# Fitting an antibody to a tail fiber protein

This site on a tail fiber protein poses a mixed chemical problem. Its strands expose oily side chains next to polar ones, and the neighboring loops carry positive charge. An antibody Fv has to cover that surface while making up for the water it strips from polar groups.

Target sequence: MRGVSATALDVAASITATGNGAAVNVGDYQGIALLVLNAGATNAGTDTIKLQHSADGSTGWTDVPGGAFAAVGTAASEQSLMINADRLLKFVRVVDTLAGGATSVVRSVHLVGRKQYS

Starting Fv: VH: EVQLVQSGAEVKKPGESLKISCKGSGYTFTKYLIGWVRQMPGKGLEWMGDIAPEFGLITYSEKFKVQVTISADKSISTAYLQWSSLKASDTAMYYCARVLLFSPGTLDFYLYYWGQGTLVTVSS VL: DIVMTQTPLSLSVTPGQPASISCRSSQSLQEFPGITFLHWYLQKPGQSPQLLIYKVSNRASGVPDRFSGSGSGTDFTLKISRVEAEDVGVYYCSQFSFFRFTFGQGTKVEIK

Predicted complex (target, then binder):
């Protein structure tokens, strides 16, 4: 209950194709939480980044409400989104959609919030 | 330009209710927290609590959690601090402040933008 | 809540001389690896508080380099290398443990 945690949903990674990140267990978070994006410039076009969540971490992926960042373009971007972790399902993943000729961007995504004690 | 504009000074008697306001402009109100800070005459700053207006999620200081109510109306970008029954000891300056949540490569959770303050005087 | 204790509570300084303010927390402030949410604010007479130093040692925009912060764990220090008349006011340290702020008692800095 006390203390603030940060969980990398994806560490700084070079993204070269549209795709889904690995499932990350975030079931211990409660209350207010922040999604934090730090992205460099794309080589061209855009990368649209959002979070999806799932109860089991393999099926039933749906968009996290309020979990879509503004598109990243050819300028570096920093963004944050406030979410209600009480409404998160147990697992989240990062989803990148590249468009407009984008083939390269480096970005990280973190969840920051409080974890409940067992 | 980010601005936090608070309601005007109040002169009240013990036992009366009061609701003061903090209106945010120049940013997306629901993307940030609004915190409340008390300063009693001649005394230091005391954090009272904060609210995430998008969700109505509130964090209170233990000292203040039964003494005040924090709320927000996101349709008008306004946060509130409210007493049901004022005491003379509630005489103070009250500030609202916005939490800055992010800067490049770091996590920044500090009170950068402050309102001008609302002086509340409670006397018989 | 985490208690923040400042020393001294009052400081009278000859212009051009250094000043040092200590801030101690009741618990270690290192809840994340490499990040300490310890901040300093200045409240000039008749004004709202303003951010001076964030995360121990980073100067806020427009803050002169005569201000510096340091420390770790439970012990933190704000230094002013040469106090000027415009530096008069009350200095507060604060901690932020995600949505929970606490402030020190304040250190009033005056010109002698």
């Amino acid at each position: 209950m006390r203390g603030v945690s940060a969980t990398a949903l994806d560490v700084a990674a070079s993204i070269t194709a549209t795709g889904n990140g690995a499932a990350v267990n975030v079931g211990d978070y409660q209350g207010i939480a922040l999604l934090v994006l730090n992205a460099g410039a794309t080589n061209a076009g855009t990368d649209t980044i959002k979070l999806q969540h799932s109860a089991d971490g393999s099926t039933g992926w749906t968009d996290v409400p309020g979990g879509a960042f503004a598109a990243v373009g050819t300028a570096a971007s920093e963004q944050s989104l406030m979410i209600n972790a009480d409404r998160l399902l147990k697992f989240v993943r990062v989803v990148d959609t590249l468009a407009g000729g984008a083939t390269s961007v480096v970005r990280s995504v973190h969840l920051v919030g409080r974890k409940q004690y067992s | 330009e980010v601005q936090l504009v608070q309601s005007g000074a109040e002169v009240k008697k013990p036992g009366e209710s009061l609701k003061i306001s903090c209106k945010g402009s120049g940013y997306t109100f629901t993307k940030y927290l609004i915190g409340w800070v008390r300063q009693m005459p001649g005394k230091g700053l005391e954090w009272m609590g904060d609210i995430a207006p998008e969700f109505g999620l509130i964090t209170y200081s233990e000292k203040f959690k039964v003494q005040v109510t924090i709320s927000a109306d996101k349709s008008i970008s306004t946060a509130y601090l409210q007493w049901s029954s004022l005491k003379a000891s509630d005489t103070a300056m009250y500030y609202c402040a916005r939490v800055l949540l992010f800067s490049p490569g770091t996590l920044d959770f500090y009170l950068y933008y402050w309102g001008q303050g609302t002086l509340v005087t409670v006397s018989s | 809540d985490i208690v923040m204790t400042q020393t001294p509570l009052s400081l009278s300084v000859t212009p051009g001389q250094p000043a040092s303010i200590s801030c101690r927390s009741s618990q270690s402030l290192q809840e994340f690896p490499g990040i300490t949410f310890l901040h300093w604010y200045l409240q000039k007479p008749g004004q709202s508080p303003q951010l001076l130093i964030y995360k121990v040692s980073n100067r806020a925009s427009g803050v002169p380099d005569r201000f510096s912060g340091s420390g770790s764990g439970t012990d933190f220090t704000l230094k002013i290398s040469r106090v000027e008349a415009e530096d008069v006011g009350v200095y507060y340290c604060s901690q932020f443990s995600f949505f929970r702020f606490t402030f020190g008692q304040g250190t009033k800095v005056e010109i002698k």

Every structure and binding outcome described here comes from computer prediction, and none has been measured. Binder residues carry H: for the heavy chain or L: for the light chain, while residues without a prefix belong to the target. Numbering runs sequentially along each chain.

## 1. H:S103R

If I introduce H:S103R, does predicted binding go down? No, it holds about steady. H:Ser103, in CDR-H3, only grazes the target's Glu78. Arginine could in principle pair with that acid, but it finds no lasting partner, so a nearby opposite charge does not guarantee a salt bridge. We keep the starting design.

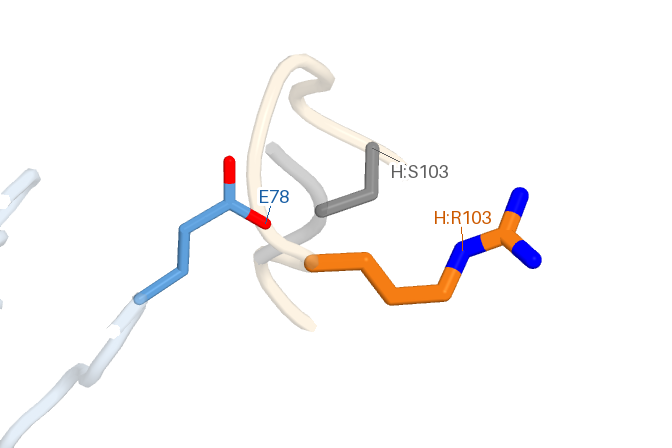
H:S103R near target Glu78, with the old side chain in gray, the new one in orange and the target in blue. Throughout, dashed lines are the polar contacts of just the one model drawn; the description keeps to bonds found in a majority of the models.

## 2. H:A52V + H:F55I + L:F99Y

Is complex formation favored or disfavored by H:A52V + H:F55I + L:F99Y? It is predicted to be disfavored. Beforehand, H:Ala52 in CDR-H2 rests against Ile32 and Met82, H:Phe55 covers Met82, Ile83 and Asn84, and L:Phe99 in CDR-L3 meets Ile32. The variant cannot be placed reliably on the target, so its contacts cannot tell us which substitution is responsible. None is kept.

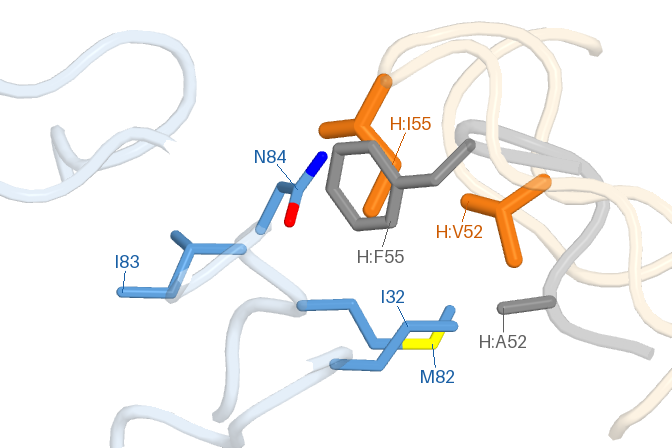
H:F55I and H:A52V with target Ile32, Met82, Ile83 and Asn84.

## 3. H:F109V

What happens to binding in the H:F109V variant? It is expected to stay put. H:Phe109 in CDR-H3 leans on Leu34, whereas the shorter valine makes no stable contact. That patch of packing appears dispensable in this setting, but removing it gains nothing, and phenylalanine stays.

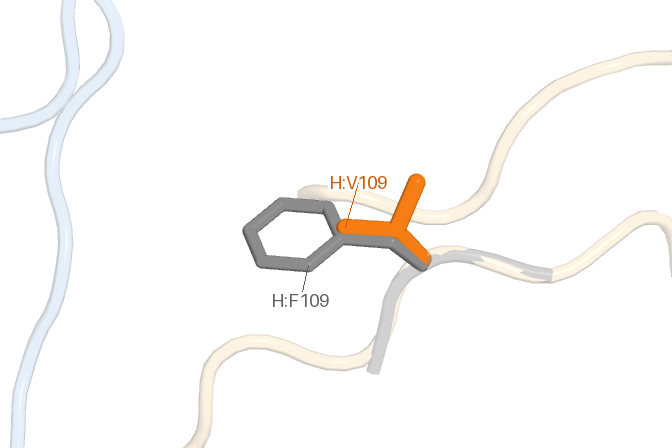
H:F109V, with the old binder laid onto the new pose and no target residue close enough to draw.

## 4. H:Y32L + H:L33D + H:A52M + L:F98W

If I introduce H:Y32L + H:L33D + H:A52M + L:F98W, does modelled binding go down? Yes, it drops. H:Tyr32 in CDR-H1 has no regular partner, but H:Leu33 and H:Ala52 both touch Met82, and L:Phe98 in CDR-L3 lies against Val4, Leu34, Val112 and Gly113. A charge beside methionine or crowding by larger side chains could be costly, though without a dependable pose these are guesses. We stay with the start.

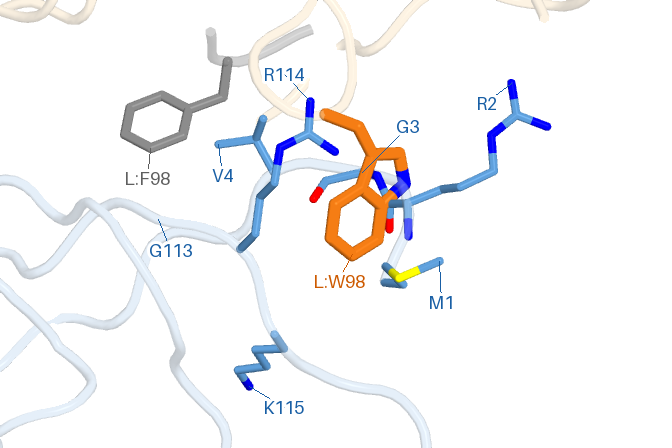
L:F98W laid onto the earlier design's pose, near target residues including Val4, Gly113 and Arg114.

## 5. L:F99Y

Is complex formation favored or disfavored by L:F99Y alone? Favored, according to the prediction. Tyrosine keeps the ring against Ile32 and adds a hydrogen bond to that residue's backbone, a plausible source of the gain.

The pose also shifts. H:Phe55 reaches Ile32, H:Phe102 reaches Leu34 and L:Gln30 hydrogen-bonds to the Val4 backbone, while H:Leu33 leaves Met82 and L:Phe98 leaves Val112. This becomes the best design so far, although the same substitution belongs to the losing set in trial 2.

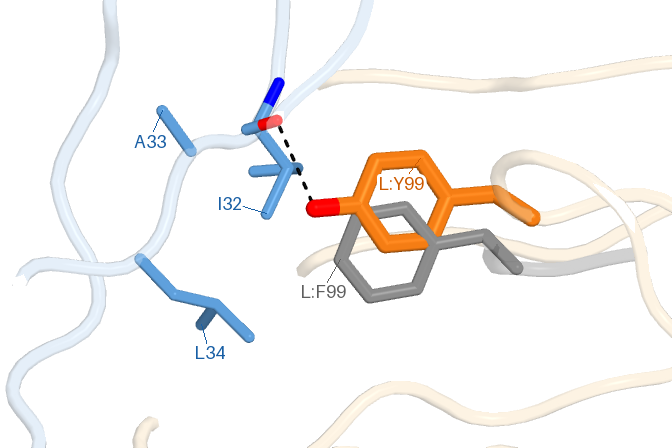
L:F99Y with target Ile32, Ala33 and Leu34.

## 6. H:P104Y

What happens to binding in the H:P104Y variant? It is predicted to go down. H:Pro104 in CDR-H3 merely brushes Glu78, and tyrosine settles against it. Elsewhere, however, L:Gln30 loses both its packing and its hydrogen bond with Val4. The local gain seems not to repay that loss, so proline stays.

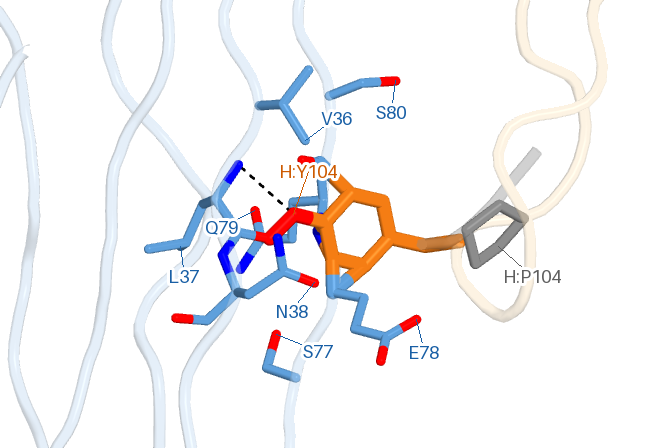
H:P104Y among target residues including Val36, Asn38, Glu78 and Ser80.

## 7. H:P104G + L:P33F + L:F98D

If I introduce H:P104G + L:P33F + L:F98D, does computed binding go down? No, it stays roughly level. H:Gly104 replaces proline's faint touch on Glu78 with backbone hydrogen bonding to Ser80. L:Phe33 in CDR-L1 reaches His110 and Val112, where proline had no steady contact. L:Asp98 gives up the ring's packing on Val4 and Gly113, but meets Gly3 and forms a salt bridge with Arg114.

Meanwhile H:Leu33 replaces H:Phe55 against Ile32, and L:Gln30 loses its packing on Val4. Gains and losses may cancel, and the set is not carried forward.

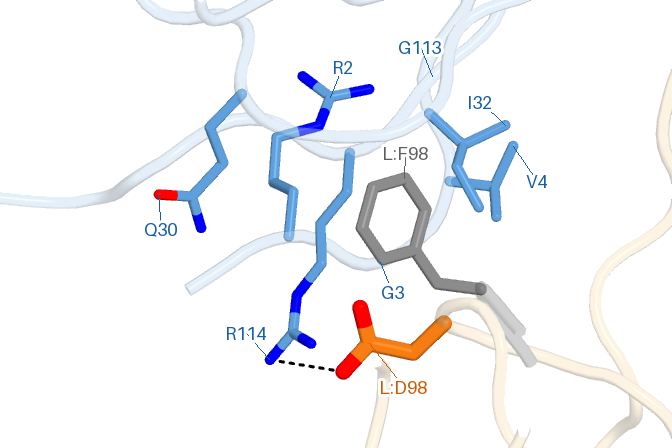
L:F98D with target residues including Arg2, Gly3, Val4 and Arg114.

## 8. L:F32L + L:P33F + L:F98D + L:Y99F

Is complex formation favored or disfavored by L:F32L + L:P33F + L:F98D + L:Y99F? The prediction favors it. In CDR-L1, L:Leu32 keeps Val4 but releases Ala6 and Val112. L:Phe33 now covers His110 and Val112, and H:Leu107 joins it on the valine. L:Asp98 forms salt bridges with Arg2 and Arg114. L:Phe99 loses tyrosine's hydrogen bond but spreads across Val4, Ile32, Gly113 and Arg114.

The neighbors appear to divide the work, with L:Phe99 taking the surface vacated by L:Phe98 while aspartate answers the positive charge. No single substitution can claim the credit, and all four enter the best design so far.

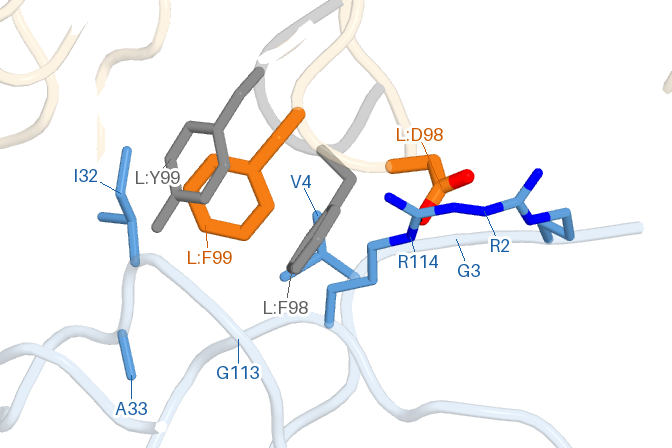
L:F98D and L:Y99F with target residues including Arg2, Val4, Ile32 and Arg114.

## 9. H:P104T + L:Q27N + L:F99R

What happens to binding in the H:P104T + L:Q27N + L:F99R variant? It is predicted to fall steeply. Before the change, H:Pro104 skims Glu78, L:Gln27 in CDR-L1 touches Met1, and L:Phe99 occupies a largely nonpolar patch beside Arg114. Arginine there might be both poorly solvated and repelled, but no trustworthy pose emerges to check that idea or clear the other substitutions. We discard the set.

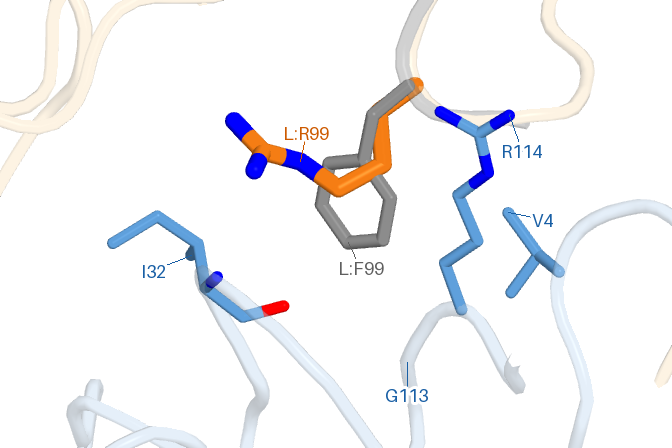
L:F99R with target Val4, Ile32, Gly113 and Arg114.

## 10. H:L107F + L:D98E + L:F99L

If I introduce H:L107F + L:D98E + L:F99L, does predicted binding go down? Yes, it drops sharply. In CDR-H3, H:Phe107 meets Val36 instead of Val112. The longer L:Glu98 keeps the Arg114 salt bridge but loses Arg2, and L:Leu99 retains only Ile32 of the ring's partners. At Met82, H:Ala52 replaces H:Leu101. Each substitution preserves charge or oiliness, which suggests that shape matters too. None is retained.

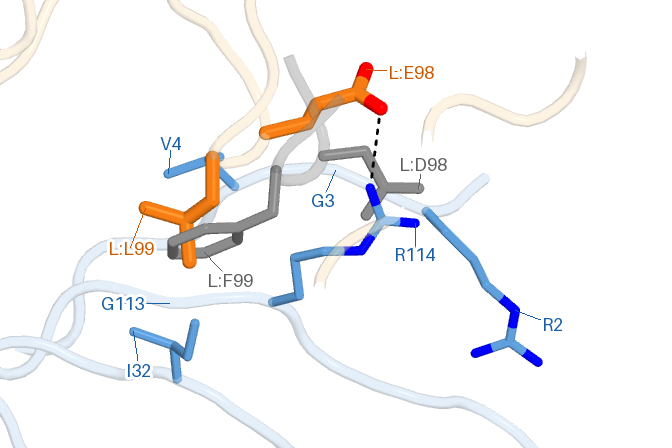
L:D98E and L:F99L with target residues including Arg2, Ile32 and Arg114.

## 11. H:P104G

Is complex formation favored or disfavored by H:P104G alone? It is computed to be favored. In place of proline's glancing contact with Glu78, H:Gly104 hydrogen-bonds backbone to backbone with Ser80, and H:Gly105 does likewise with Glu78.

Glycine has the amide hydrogen that proline lacks, and its flexibility probably lets the loop lie along the target strand. Although L:Asp98 loses its hold on Arg2, this becomes the best design so far.

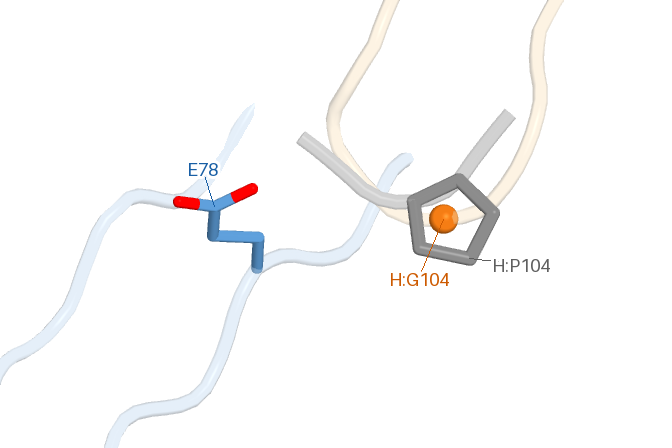
H:P104G beside target Glu78.

## 12. H:G104T

What happens to binding in the H:G104T variant? It is expected to go down. Threonine only grazes Glu78, and the backbone bonds to Ser80 and from H:Gly105 to Glu78 disappear. H:Phe102 also trades Leu34 and Leu81 for Gln79. Threonine has an amide hydrogen too, so glycine's advantage likely depends on its small size or backbone freedom. Glycine stays.

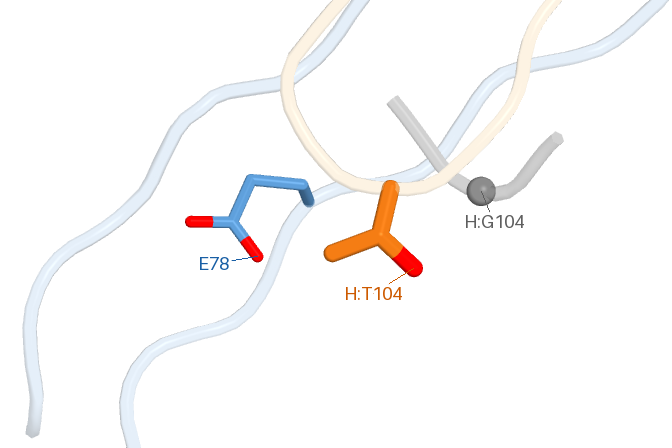
H:G104T beside target Glu78.

## 13. L:F99L

If I introduce L:F99L alone, does modelled binding go down? Yes, it drops. Phenylalanine fits against Val4, Ile32, Gly113 and Arg114, whereas leucine scarcely reaches the first two. The heavy chain adjusts as well, with H:Leu101 leaving Met82 and H:Phe102 moving toward Val36, Glu78 and Gln79. This patch seems to need the breadth of an aromatic ring, so we keep phenylalanine.

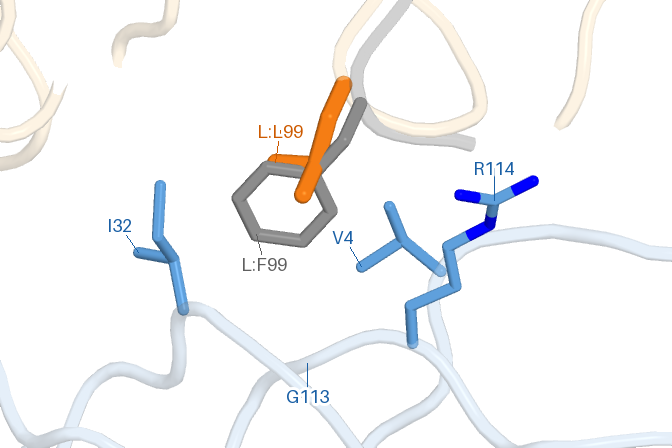
L:F99L with target Val4, Ile32, Gly113 and Arg114.

## 14. H:G104I

Is complex formation favored or disfavored by H:G104I? Disfavored, the prediction says. Like threonine, isoleucine makes only a faint contact with Glu78 and forfeits the loop's backbone pairing with Ser80 and Glu78. L:Gln30 also slips off Gly3, and L:Phe99 off Val4. Polar and oily branched side chains fare alike, pointing to geometry as the cause. Glycine remains.

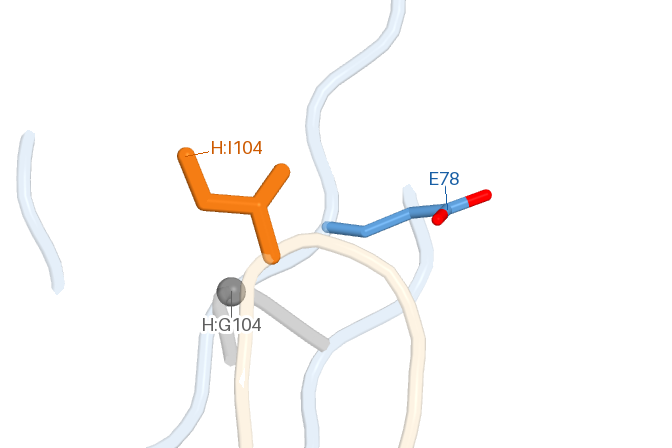
H:G104I beside target Glu78.

## 15. H:L101P + H:L107F + L:D98E + L:F99L

What happens to binding with H:L101P + H:L107F + L:D98E + L:F99L? It is predicted to fall a long way. H:Pro101 in CDR-H3 keeps Leu34 but loses Met82, L:Leu99 loses Ile32 and Gly113, and H:Gly104 no longer pairs with the Ser80 backbone.

There are gains, since H:Phe107 adds Leu34 and Val36, and L:Glu98 adds Gly3 and a backbone hydrogen bond to Arg114 while keeping the salt bridge. They apparently cannot replace what is lost, and we drop the set.

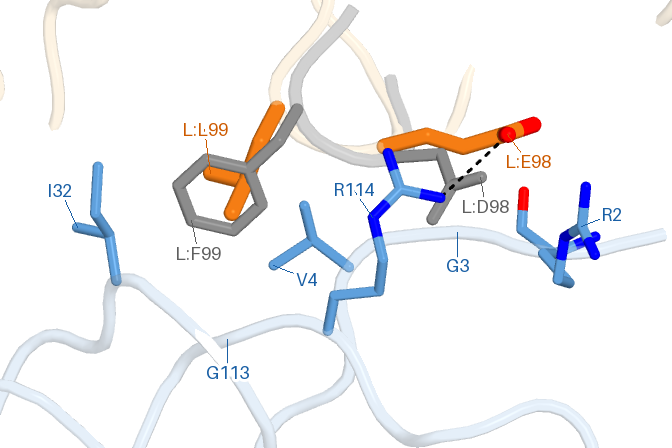
L:D98E and L:F99L with target residues including Gly3, Val4, Ile32 and Arg114.

## 16. H:K31D + H:F55T + H:Y112D

If I introduce H:K31D + H:F55T + H:Y112D, does computed binding go down? No, it goes up. H:Thr55 touches Met82, Ile83 and Asn84 as phenylalanine did, and H:Glu54 now joins it on Met82. H:Phe102 exchanges Leu34 and Leu81 for Val36 and Glu78, while H:Leu33 leaves Ile32.

Neither aspartate contacts the target steadily. One replaces a CDR-H1 lysine that grazed Met82, and the other a CDR-H3 tyrosine with no stable partner. A closer CDR-H2 fit or added negative charge might help, but the contacts do not settle it. All three are carried forward.

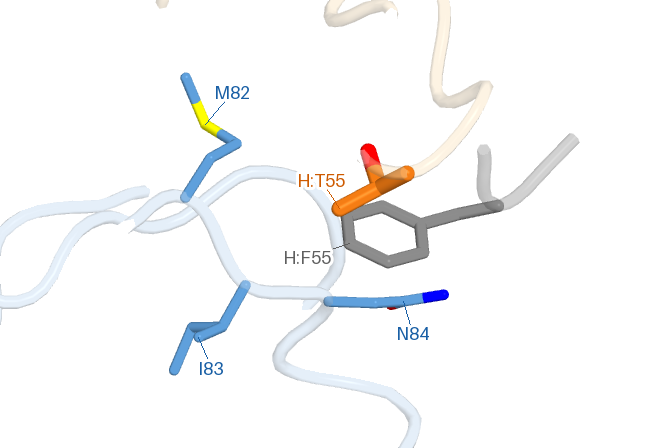
H:F55T with target Met82, Ile83 and Asn84.

## 17. L:L32I + L:F96Y + L:D98E

Is complex formation favored or disfavored by L:L32I + L:F96Y + L:D98E? It is predicted to be strongly disfavored. L:Ile32 keeps Val4 but loses Ala6, and L:Tyr96 in CDR-L3 only skims Val4, where phenylalanine packed. L:Glu98 touches Gly3 alone, giving up Arg2 and the bonds to Arg114. CDR-H2 also loses packing on Met82, suggesting that small light-chain changes can unsettle the wider interface. None is kept.

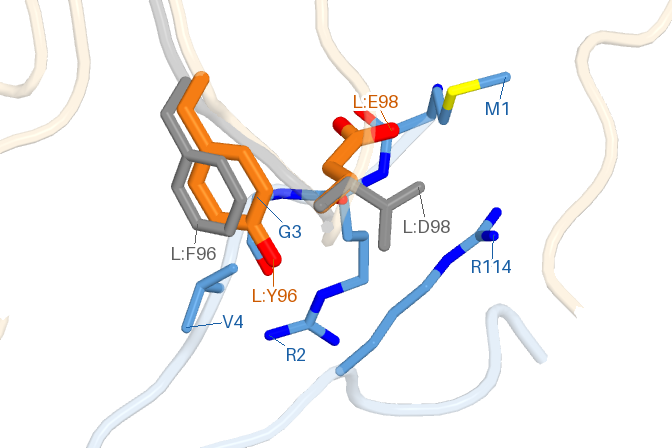
L:D98E and L:F96Y with target Met1, Arg2, Gly3, Val4 and Arg114.

## What this target wants

The best design overall comes from trial 16 and is predicted to bind far better than the start. It carries H:K31D + H:F55T + H:P104G + H:Y112D + L:F32L + L:P33F + L:F98D, and its interface is modelled with confidence.

Final Fv: VH: EVQLVQSGAEVKKPGESLKISCKGSGYTFTDYLIGWVRQMPGKGLEWMGDIAPETGLITYSEKFKVQVTISADKSISTAYLQWSSLKASDTAMYYCARVLLFSGGTLDFYLDYWGQGTLVTVSS VL: DIVMTQTPLSLSVTPGQPASISCRSSQSLQELFGITFLHWYLQKPGQSPQLLIYKVSNRASGVPDRFSGSGSGTDFTLKISRVEAEDVGVYYCSQFSDFRFTFGQGTKVEIK

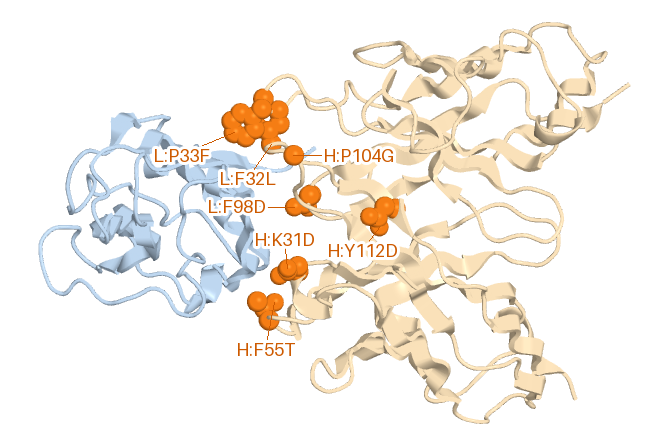
The whole final complex, with the target in pale blue, the binder in pale orange and side chains that differ from the start as orange spheres.

The clearest preferences come from single substitutions. The predictions favor glycine at H:104, where the CDR-H3 backbone can hydrogen-bond to the target. In the final model, H:Gly104 bonds to Glu78, and H:Gly105 to Asn38 and Glu78. They also favor an aromatic ring at L:99 against Ile32. Tyrosine beats phenylalanine there in the starting design, but the two are not compared in the final one.

Evidence from combined substitutions favors aspartate at L:98 beside Arg2 and Arg114, with nonpolar L:Leu32 and L:Phe33 over Val4, Ala6 and His110. On the heavy chain, H:Leu33, H:Ala52, H:Thr55 and H:Leu101 gather around Met82, and H:55 does not appear to need a ring.

The predictions argue against branched or bulky side chains at H:104 and leucine at L:99. Arginine at L:99 and glutamate at L:98 also deserve caution, although both appear only in combinations. Overall, they favor a binder that covers the oily surface closely, offers a short acid to the arginines and leaves its CDR-H3 backbone free to meet the strand.